Mutating a minibinder against a nitrogen regulatory protein

The starting design is a 63-residue minibinder that rests its four strands against a nitrogen regulatory protein from Eubacteriales.

Target sequence, possibly a single domain: MDILVKKEKIFDNIVAVSGTKKEAIRTISRLCAKQTMLDATQLEEAFWKREEWDSTGCGEGIAIPHAIIKEIDEVQLFIVRFRYPIEWESFDDKKVDIAFAIIAPEEKRQEKYLVFLSRLARKLVDEKFIANFRNCRSTEAVYQYVKNELE

Starting design: NAYYEYEVEVEYDKDGNTSLLQITVYKVDIETGERTKVAVIVYKHSKSGGERALMLKIGRVRQ

A model of the two together, with the target as the first chain:
Amino acid sequence: MDILVKKEKIFDNIVAVSGTKKEAIRTISRLCAKQTMLDATQLEEAFWKREEWDSTGCGEGIAIPHAIIKEIDEVQLFIVRFRYPIEWESFDDKKVDIAFAIIAPEEKRQEKYLVFLSRLARKLVDEKFIANFRNCRSTEAVYQYVKNELE
Amino acid sequence: NAYYEYEVEVEYDKDGNTSLLQITVYKVDIETGERTKVAVIVYKHSKSGGERALMLKIGRVRQ
């Protein structure tokens, strides 16, 4: 089983200039680009293309920006915890301070990343998971907790 | 006072590849039995045009 949760893809104390969704997505894209061979502008456009359809704010201060990227082979998860809350439309009108950013390949294989997305969705609606996640005080704690829950 | 149920739909194309996966997550009130849709994951591969669509929507979902 591939390990999708990586410590180097977990970012804490991140500032998005102005606190807008547009700047948050730009910031997320730049962080993701640092950990991939991908262009930050390409990532920003892909995330925004999906976001424009319908907001990815899913309540409880969480957003799940996601996109299909042709140039990758595996689903990748990035976790960004913002220092200040972001104006990001959510069904409960709460501002967002945590993003679970997901990029997925265009390839029609494989059932394993659909299983991963299913596991993630189940956790993100689980109040116990969210409370425990918010109690993680470091990127190492986040990594260990999320790896244990998703893998 | 609540638990979660999952509903999975899968379709395959003629070559046996997944053409649709949809996971619907419901929150069920233990006392009333009332079910509320809280998340939908849709992964779809369109053979026409060759594009894939990924839609991950979490939160209260009525549409």
């Amino acid at each position: 089983m591939d390990i999708l949760v990586k410590k180097e893809k977990i970012f804490d104390n991140i500032v998005a200039v102005s606190g807008t969704k547009k700047e948050a997505i730009r910031t997320i894209s730049r962080l993701c680009a640092k950990q991939t061979m991908l262009d930050a502008t390409q990532l920003e456009e892909a995330f925004w293309k999906r976001e424009e359809w319908d907001s990815t704010g899913c309540g409880e201060g969480i957003a799940i920006p996601h996109a299909i990227i042709k140039e990758i082979d595996e689903v990748q998860l990035f976790i960004v915890r913002f220092r200040y809350p972001i104006e990001w439309e959510s069904f409960d009108d709460k501002k967002v301070d945590i993003a679970f950013a997901i990029i997925a390949p265009e390839e029609k294989r494989q059932e394993k990343y659909l299983v991963f997305l299913s596991r993630l969705a189940r956790k993100l609606v689980d109040e116990k998971f969210i409370a425990n996640f918010r109690n993680c005080r470091s990127t190492e704690a986040v990594y260990q907790y999320v790896k244990n829950e998703l893998e | 006072n609540a638990y979660y149920e999952y509903e999975v739909e899968v379709e395959y194309d003629k070559d046996g590849n997944t053409s649709l996966l949809q996971i619907t997550v419901y929150k069920v009130d233990i006392e009333t039995g009332e079910r509320t849709k809280v998340a939908v994951i849709v992964y779809k591969h369109s053979k026409s045009g060759g594009e894939r669509a990924l839609m991950l929507k979490i939160g209260r979902v009525r549409q």

The binder's strand 4 runs along target R50, W53, I64 and H66, while strands 1 to 3 meet the largely helical stretch from target Y113 to E127. Nothing here is measured in an assay: all structures and effects on binding are a model's predictions. Each round mutates the reference, meaning the best design so far, and only a variant that outperforms it takes its place.

1. Problem: Binder E51, on strand 4, has no steady contact with the target. What does E51R do? Solution: It is predicted to impair binding. The variant cannot be placed reliably, and the old contacts do not explain why.

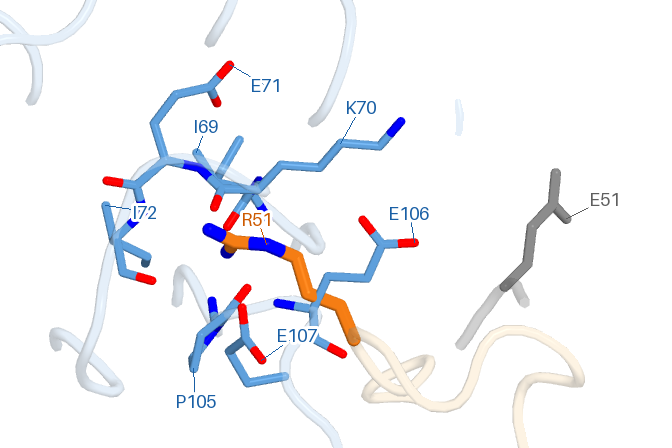
E51R overlaid on the reference pose near target K70, E106 and E107, with the old side chain gray, the new one orange and target residues blue. In every panel, a dashed line is a polar contact in that particular model; some don't hold up in repeat predictions, and the text doesn't count them.

2. Problem: Binder V25, on strand 2, grazes target V125. On strand 4, L56 lies against target I64 and H66 and makes backbone hydrogen bonds to R50 and H66. How do V25F and L56R fare? Solution: The pair underperforms in silico, with no dependable pose. Putting a charge into a mostly nonpolar site may be costly, though neither mutation is isolated.

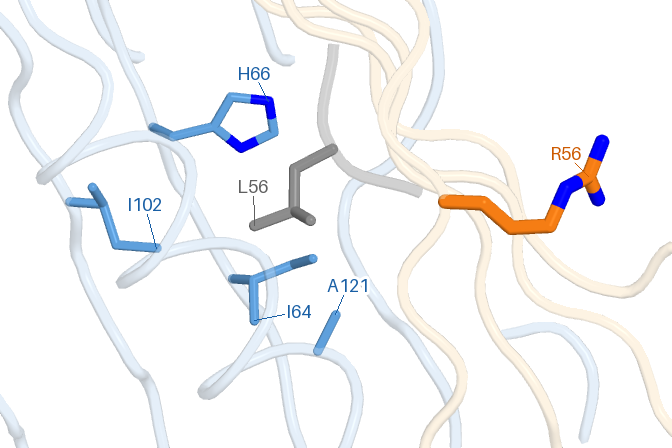
L56R overlaid on the reference pose near target I64, H66 and I102.

3. Problem: Binder M55, on strand 4, leans on target W53. What follows from M55F? Solution: It is predicted to be harmless, with no clear gain, so methionine stays. Phenylalanine touches target R50 as well as W53, but either hydrophobic side chain seems to serve.

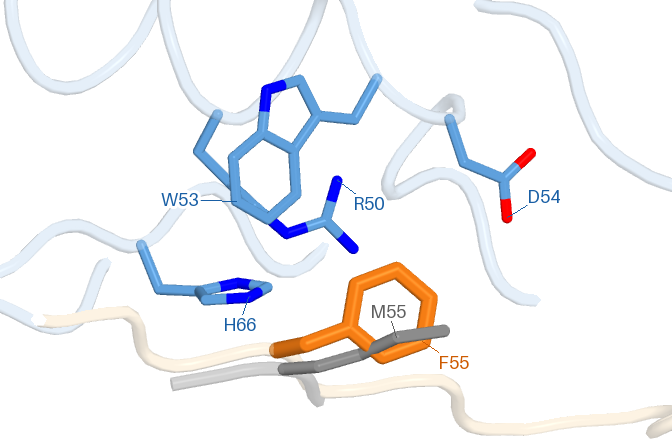
M55F beside target R50 and W53.

4. Problem: Binder loop residue N17 brushes target K108 and R109, and L56 meets target R50, I64 and H66. Further along strand 4, I58 nestles among target C58, I64, A121 and L124. What about N17Y, L56N and I58M? Solution: The combination is computed to be unfavorable, and its placement is uncertain. Polar asparagine may forfeit leucine's packing, but any of the three could contribute.

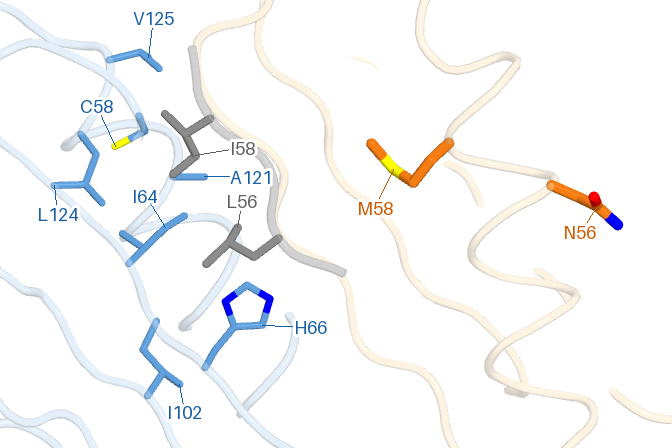
I58M and L56N overlaid on the reference pose near target I64, H66 and L124.

5. Problem: With N17 still skimming target K108 and R109, and L56 against target I64 and H66, how do N17D and L56F compare? Solution: They are computed to be about neutral, and the reference stands. D17 forms a salt bridge with target K108, and F56 also reaches target I102, L117, L120 and A121. The hydrogen bond to target R50 and some packing elsewhere disappear, so gains and losses may cancel.

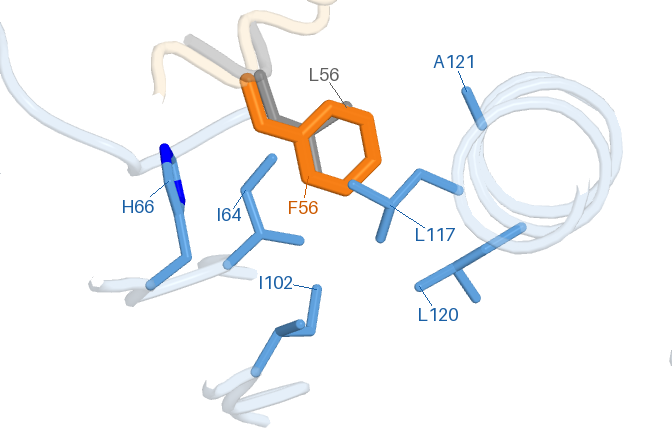
L56F among target I64, H66, I102 and L117.

6. Problem: Binder A2, on strand 1, has no steady partner. On strand 4, L54 touches target H66 and I68, and M55 touches target W53. What do A2Y, L54E and M55F do together? Solution: They are predicted to improve binding, and all three enter the reference. Y2 rests on target K128, E54 touches target I68 and hydrogen-bonds to Y113, and F55 covers target R50 and W53. Since M55F alone is neutral, the added tyrosine packing is one plausible source, but this round cannot assign credit.

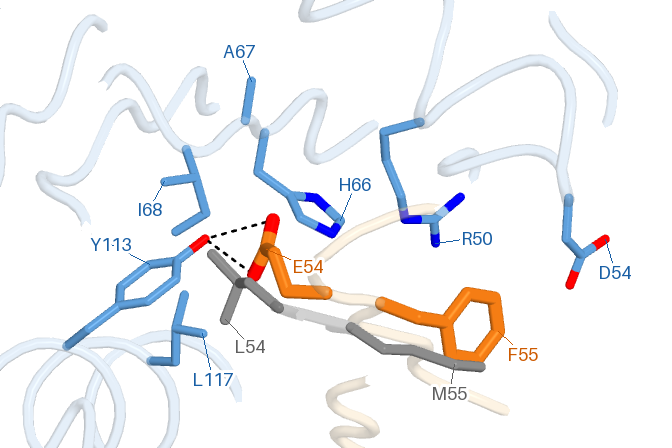
L54E and M55F near target R50, I68 and Y113.

7. Problem: Binder Y4, on strand 1, now lies against target D126 and hydrogen-bonds to the E127 backbone. What is the effect of Y4G? Solution: It is predicted to be very harmful, leaving no trustworthy pose. Glycine removes the ring and hydroxyl, and its flexibility may also loosen the strand.

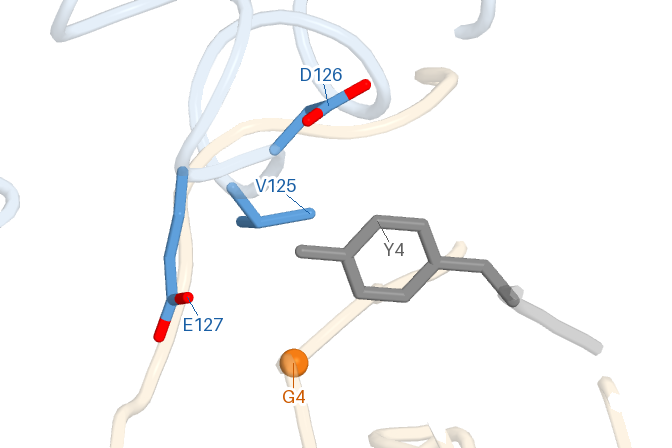
Y4G overlaid on the reference pose near target V125, D126 and E127.

8. Problem: Binder F55 covers target R50 and W53. How does F55E fare? Solution: It underperforms greatly in silico and cannot be placed with confidence. Glutamate could in principle pair with target R50, but it probably packs poorly on W53 and may be repelled by target D54.

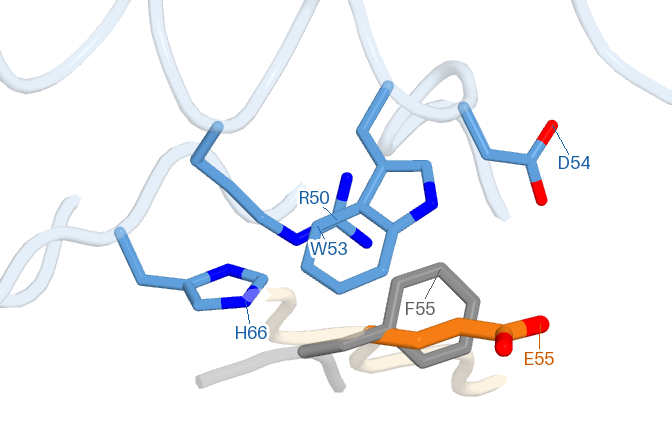
F55E overlaid on the reference pose near target R50, W53 and D54.

9. Problem: Binder L56 contacts target I64, H66 and L117, with backbone hydrogen bonds to R50 and H66. What does L56H do? Solution: It is predicted to impair binding severely, and no reliable pose emerges. The site seems to prefer nonpolar side chains, which fits the tolerance of phenylalanine and the setbacks involving arginine and asparagine.

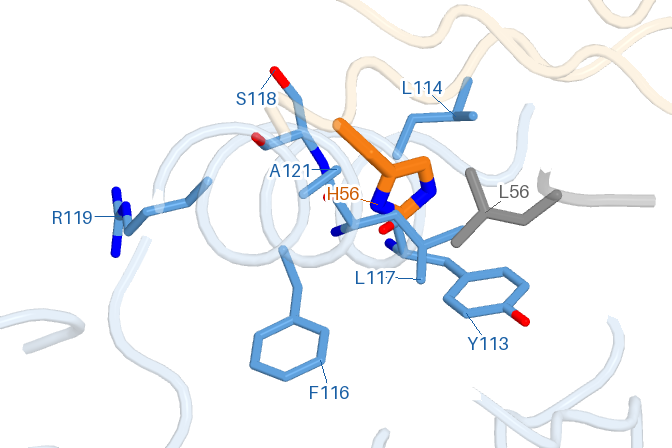
L56H overlaid on the reference pose near target L117 and A121.

10. Problem: Binder Y2 rests on target K128. What comes of Y2D? Solution: The mutation is computed to be strongly unfavorable, with an unresolved pose. Although aspartate might attract the lysine, it gives up the ring's packing and may be repelled by nearby target E127.

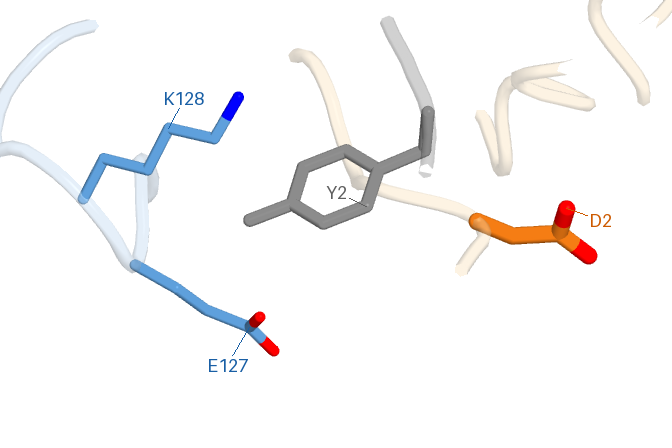
Y2D overlaid on the reference pose near target E127 and K128.

11. Problem: On strand 4, binder R52 currently lacks a steady contact, while K57 forms a salt bridge with target D54. What about R52V with K57N? Solution: Together they are predicted to be very harmful, and the new contacts are uncertain. Loss of the salt bridge is the likelier cause, though K57N is not tested alone.

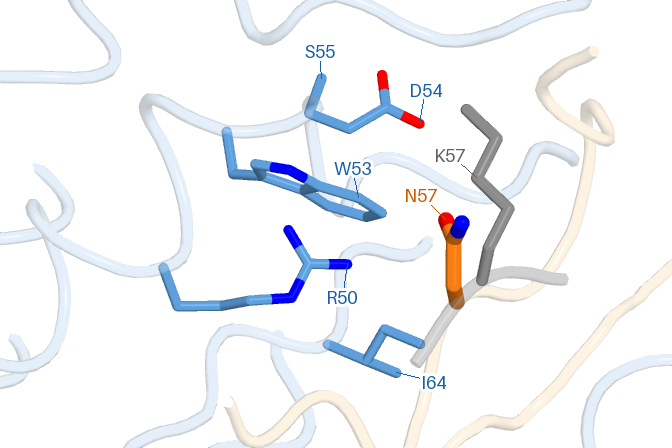
K57N near target W53, D54 and S55.

12. Problem: Binder Y2 touches target K128, while E54 touches target I68 and hydrogen-bonds to Y113. How does Y2D combined with E54L compare? Solution: This variant underperforms in silico. The binder shifts, D2 finds no steady partner, Y4 loses its hold on target D126 and E127, and L54 meets target H66 and I68. Round 10 points to the aspartate as the likely liability.

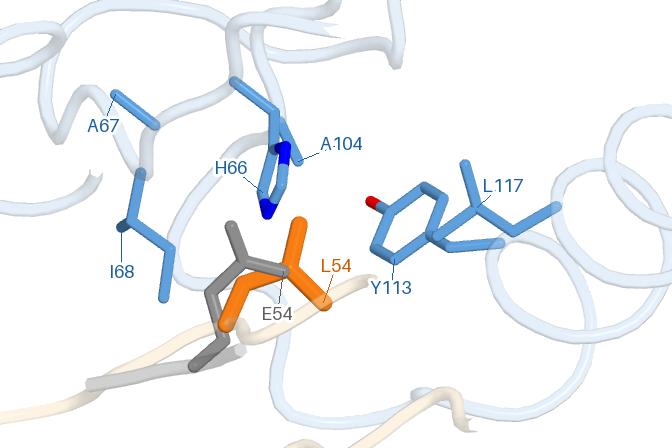
E54L near target H66, I68 and Y113.

13. Problem: Binder R60, on strand 4, hydrogen-bonds to the backbones of target C58 and L124 and touches E60, F91 and V125. What does R60M do? Solution: It is computed to be highly unfavorable, with no convincing pose. Methionine is also long, but cannot donate those hydrogen bonds, which probably anchor this end of the strand.

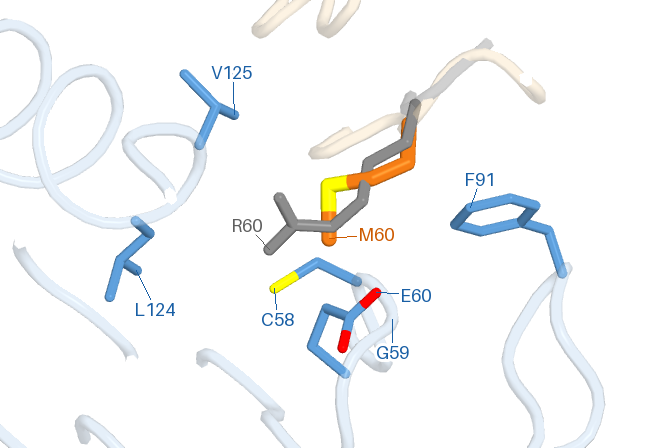
R60M overlaid on the reference pose near target C58, F91 and L124.

14. Problem: Binder V8, on strand 1, makes no lasting contact with the target. What follows from V8D? Solution: It is predicted to be helpful and joins the reference. D8 forms a salt bridge with target R122, which binder I23 now touches too, while binder R62 leaves target F91. The new charge pair probably explains the gain.

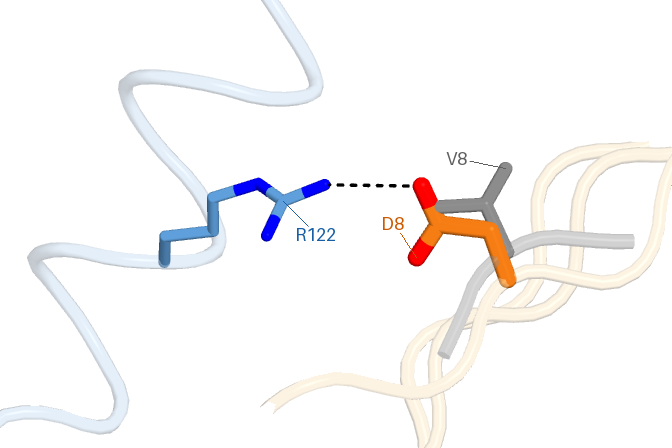
V8D beside target R122.

15. Problem: Binder E54 still touches target I68 and hydrogen-bonds to Y113. How does E54L fare alone? Solution: It outperforms the reference in silico, so leucine is carried forward. L54 fits against target H66, I68, Y113 and L117, and binder H45 gains a hydrogen bond to target Q110. This largely hydrophobic patch apparently suits leucine better, suggesting that round 6 gains despite its glutamate.

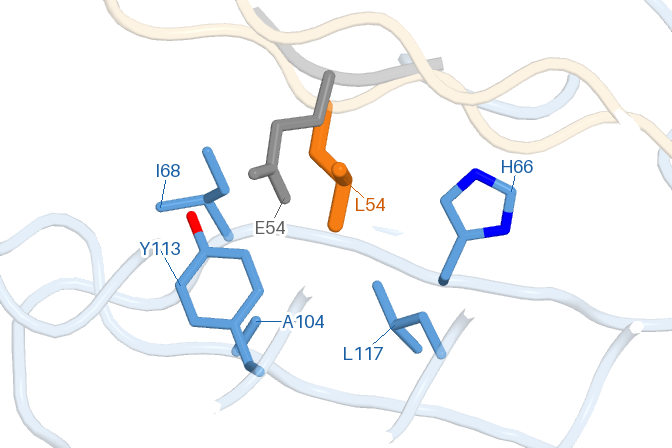
E54L among target H66, I68, Y113 and L117.

16. Problem: Binder F55 touches target R50, W53 and D54, K57 pairs with target D54, and I58 sits among target C58, I64, A121 and L124. What do F55W, K57R and I58K do? Solution: They are predicted to impair binding greatly. In a shifted pose, W55 loses target R50, R57 trades its salt bridge for contact with target F91, and K58 moves to target E60, L124 and V125. Lysine may be unable to occupy isoleucine's hydrophobic pocket, but the three effects cannot be separated.

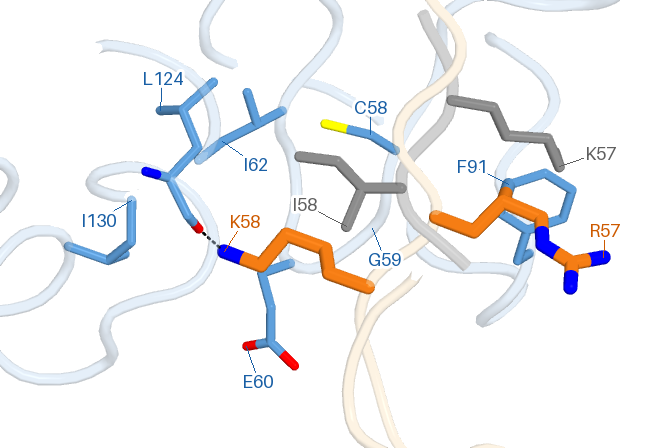
I58K and K57R near target E60, F91 and L124, with the old binder overlaid on the new pose.

17. Problem: Binder F55 lies across target R50, W53 and D54. What is the effect of F55I? Solution: It is predicted to be harmful. I55 keeps target R50 and W53 but loses D54, and binder Y43 and H45 lose their hydrogen bonds to target Q110. Short, branched isoleucine may cover this surface less well than phenylalanine or methionine.

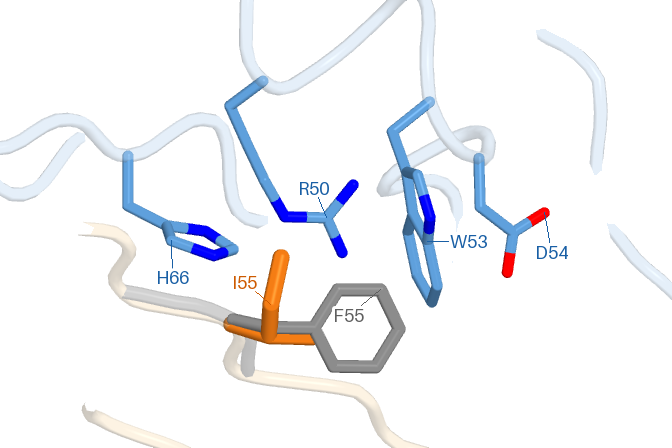
F55I beside target R50, W53 and D54.

18. Problem: Binder R52 now touches target E106, and its strand neighbor A53 just reaches target I68. How do R52A and A53F compare? Solution: The pair is computed to be favorable and passes into the reference. A52 touches target I68, while F53 joins F55 on target R50 and W53. Extra aromatic packing is a plausible reason, though removing the arginine could matter too.

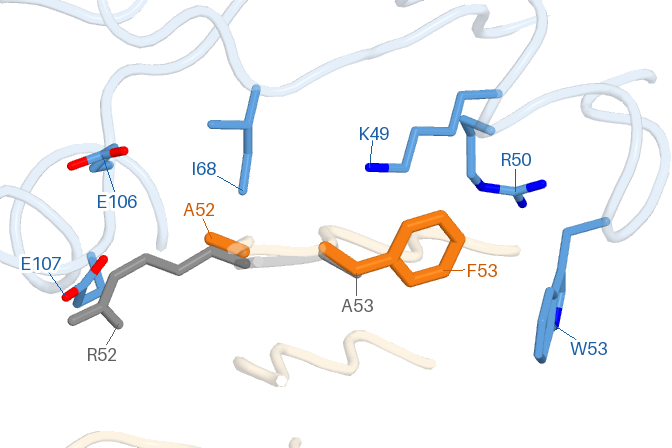
R52A and A53F near target R50, W53, I68 and E106.

19. Problem: Binder L54 contacts target H66, I68 and L117, L56 holds target R50, I64 and H66, and R60 hydrogen-bonds to target C58 and L124. What comes of L54K, L56Y and R60Y? Solution: The variant underperforms by a wide margin in silico. The binder moves: K54 pairs with target D54, Y56 has no steady contact, and Y60 keeps only target F91. Disturbing hydrophobic packing and hydrogen bonds at once probably dislodges strand 4.

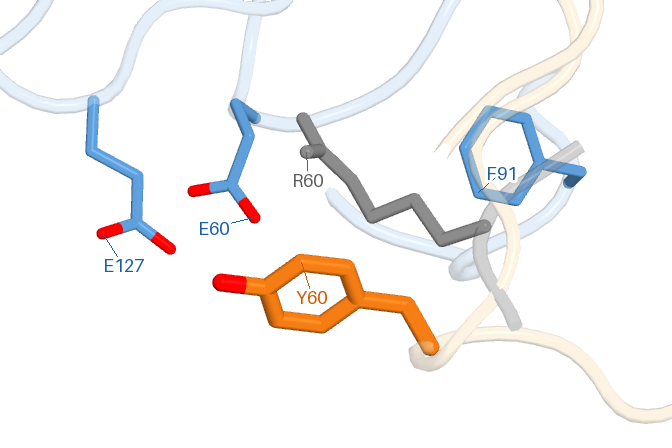
R60Y near target E60, F91 and E127, with the old binder overlaid on the new pose.

The best design overall comes from round 18 and is predicted to bind far better than the start. It carries A2Y, V8D, R52A, A53F and M55F, with position 54 back at leucine.

Final design: NYYYEYEDEVEYDKDGNTSLLQITVYKVDIETGERTKVAVIVYKHSKSGGEAFLFLKIGRVRQ

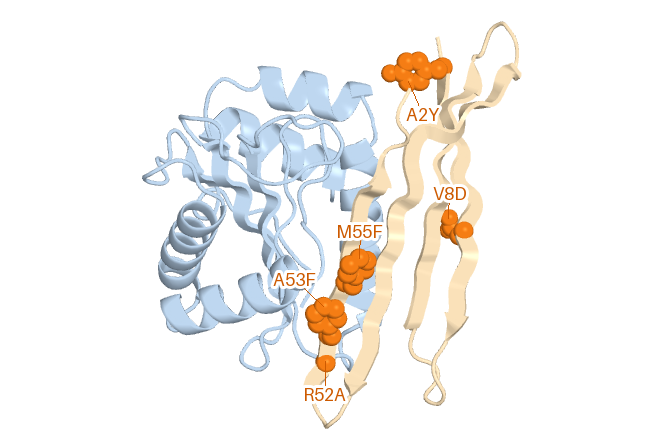
The final complex, with the target pale blue, the binder pale orange and side chains that differ from the start as orange spheres.

The predictions favor a largely hydrophobic strand 4. Binder position 54 prefers leucine to glutamate against target H66, I68 and L117. Position 56 wants a nonpolar side chain beside target I64 and H66, and position 55 suits phenylalanine or methionine on target W53. Binder F53 and I58 extend this packing, although the evidence for each comes from combined mutations.

Around that core, the predictions favor matched polar groups: binder R60 bonding to the target backbone, D8 pairing with target R122, and probably K57 pairing with target D54. Tyrosines at binder positions 2 and 4 hold the target from D126 to K128. The predictions argue against polar or charged residues in the hydrophobic core, isoleucine at 55, aspartate at 2, glycine at 4, arginine at 51 and methionine at 60.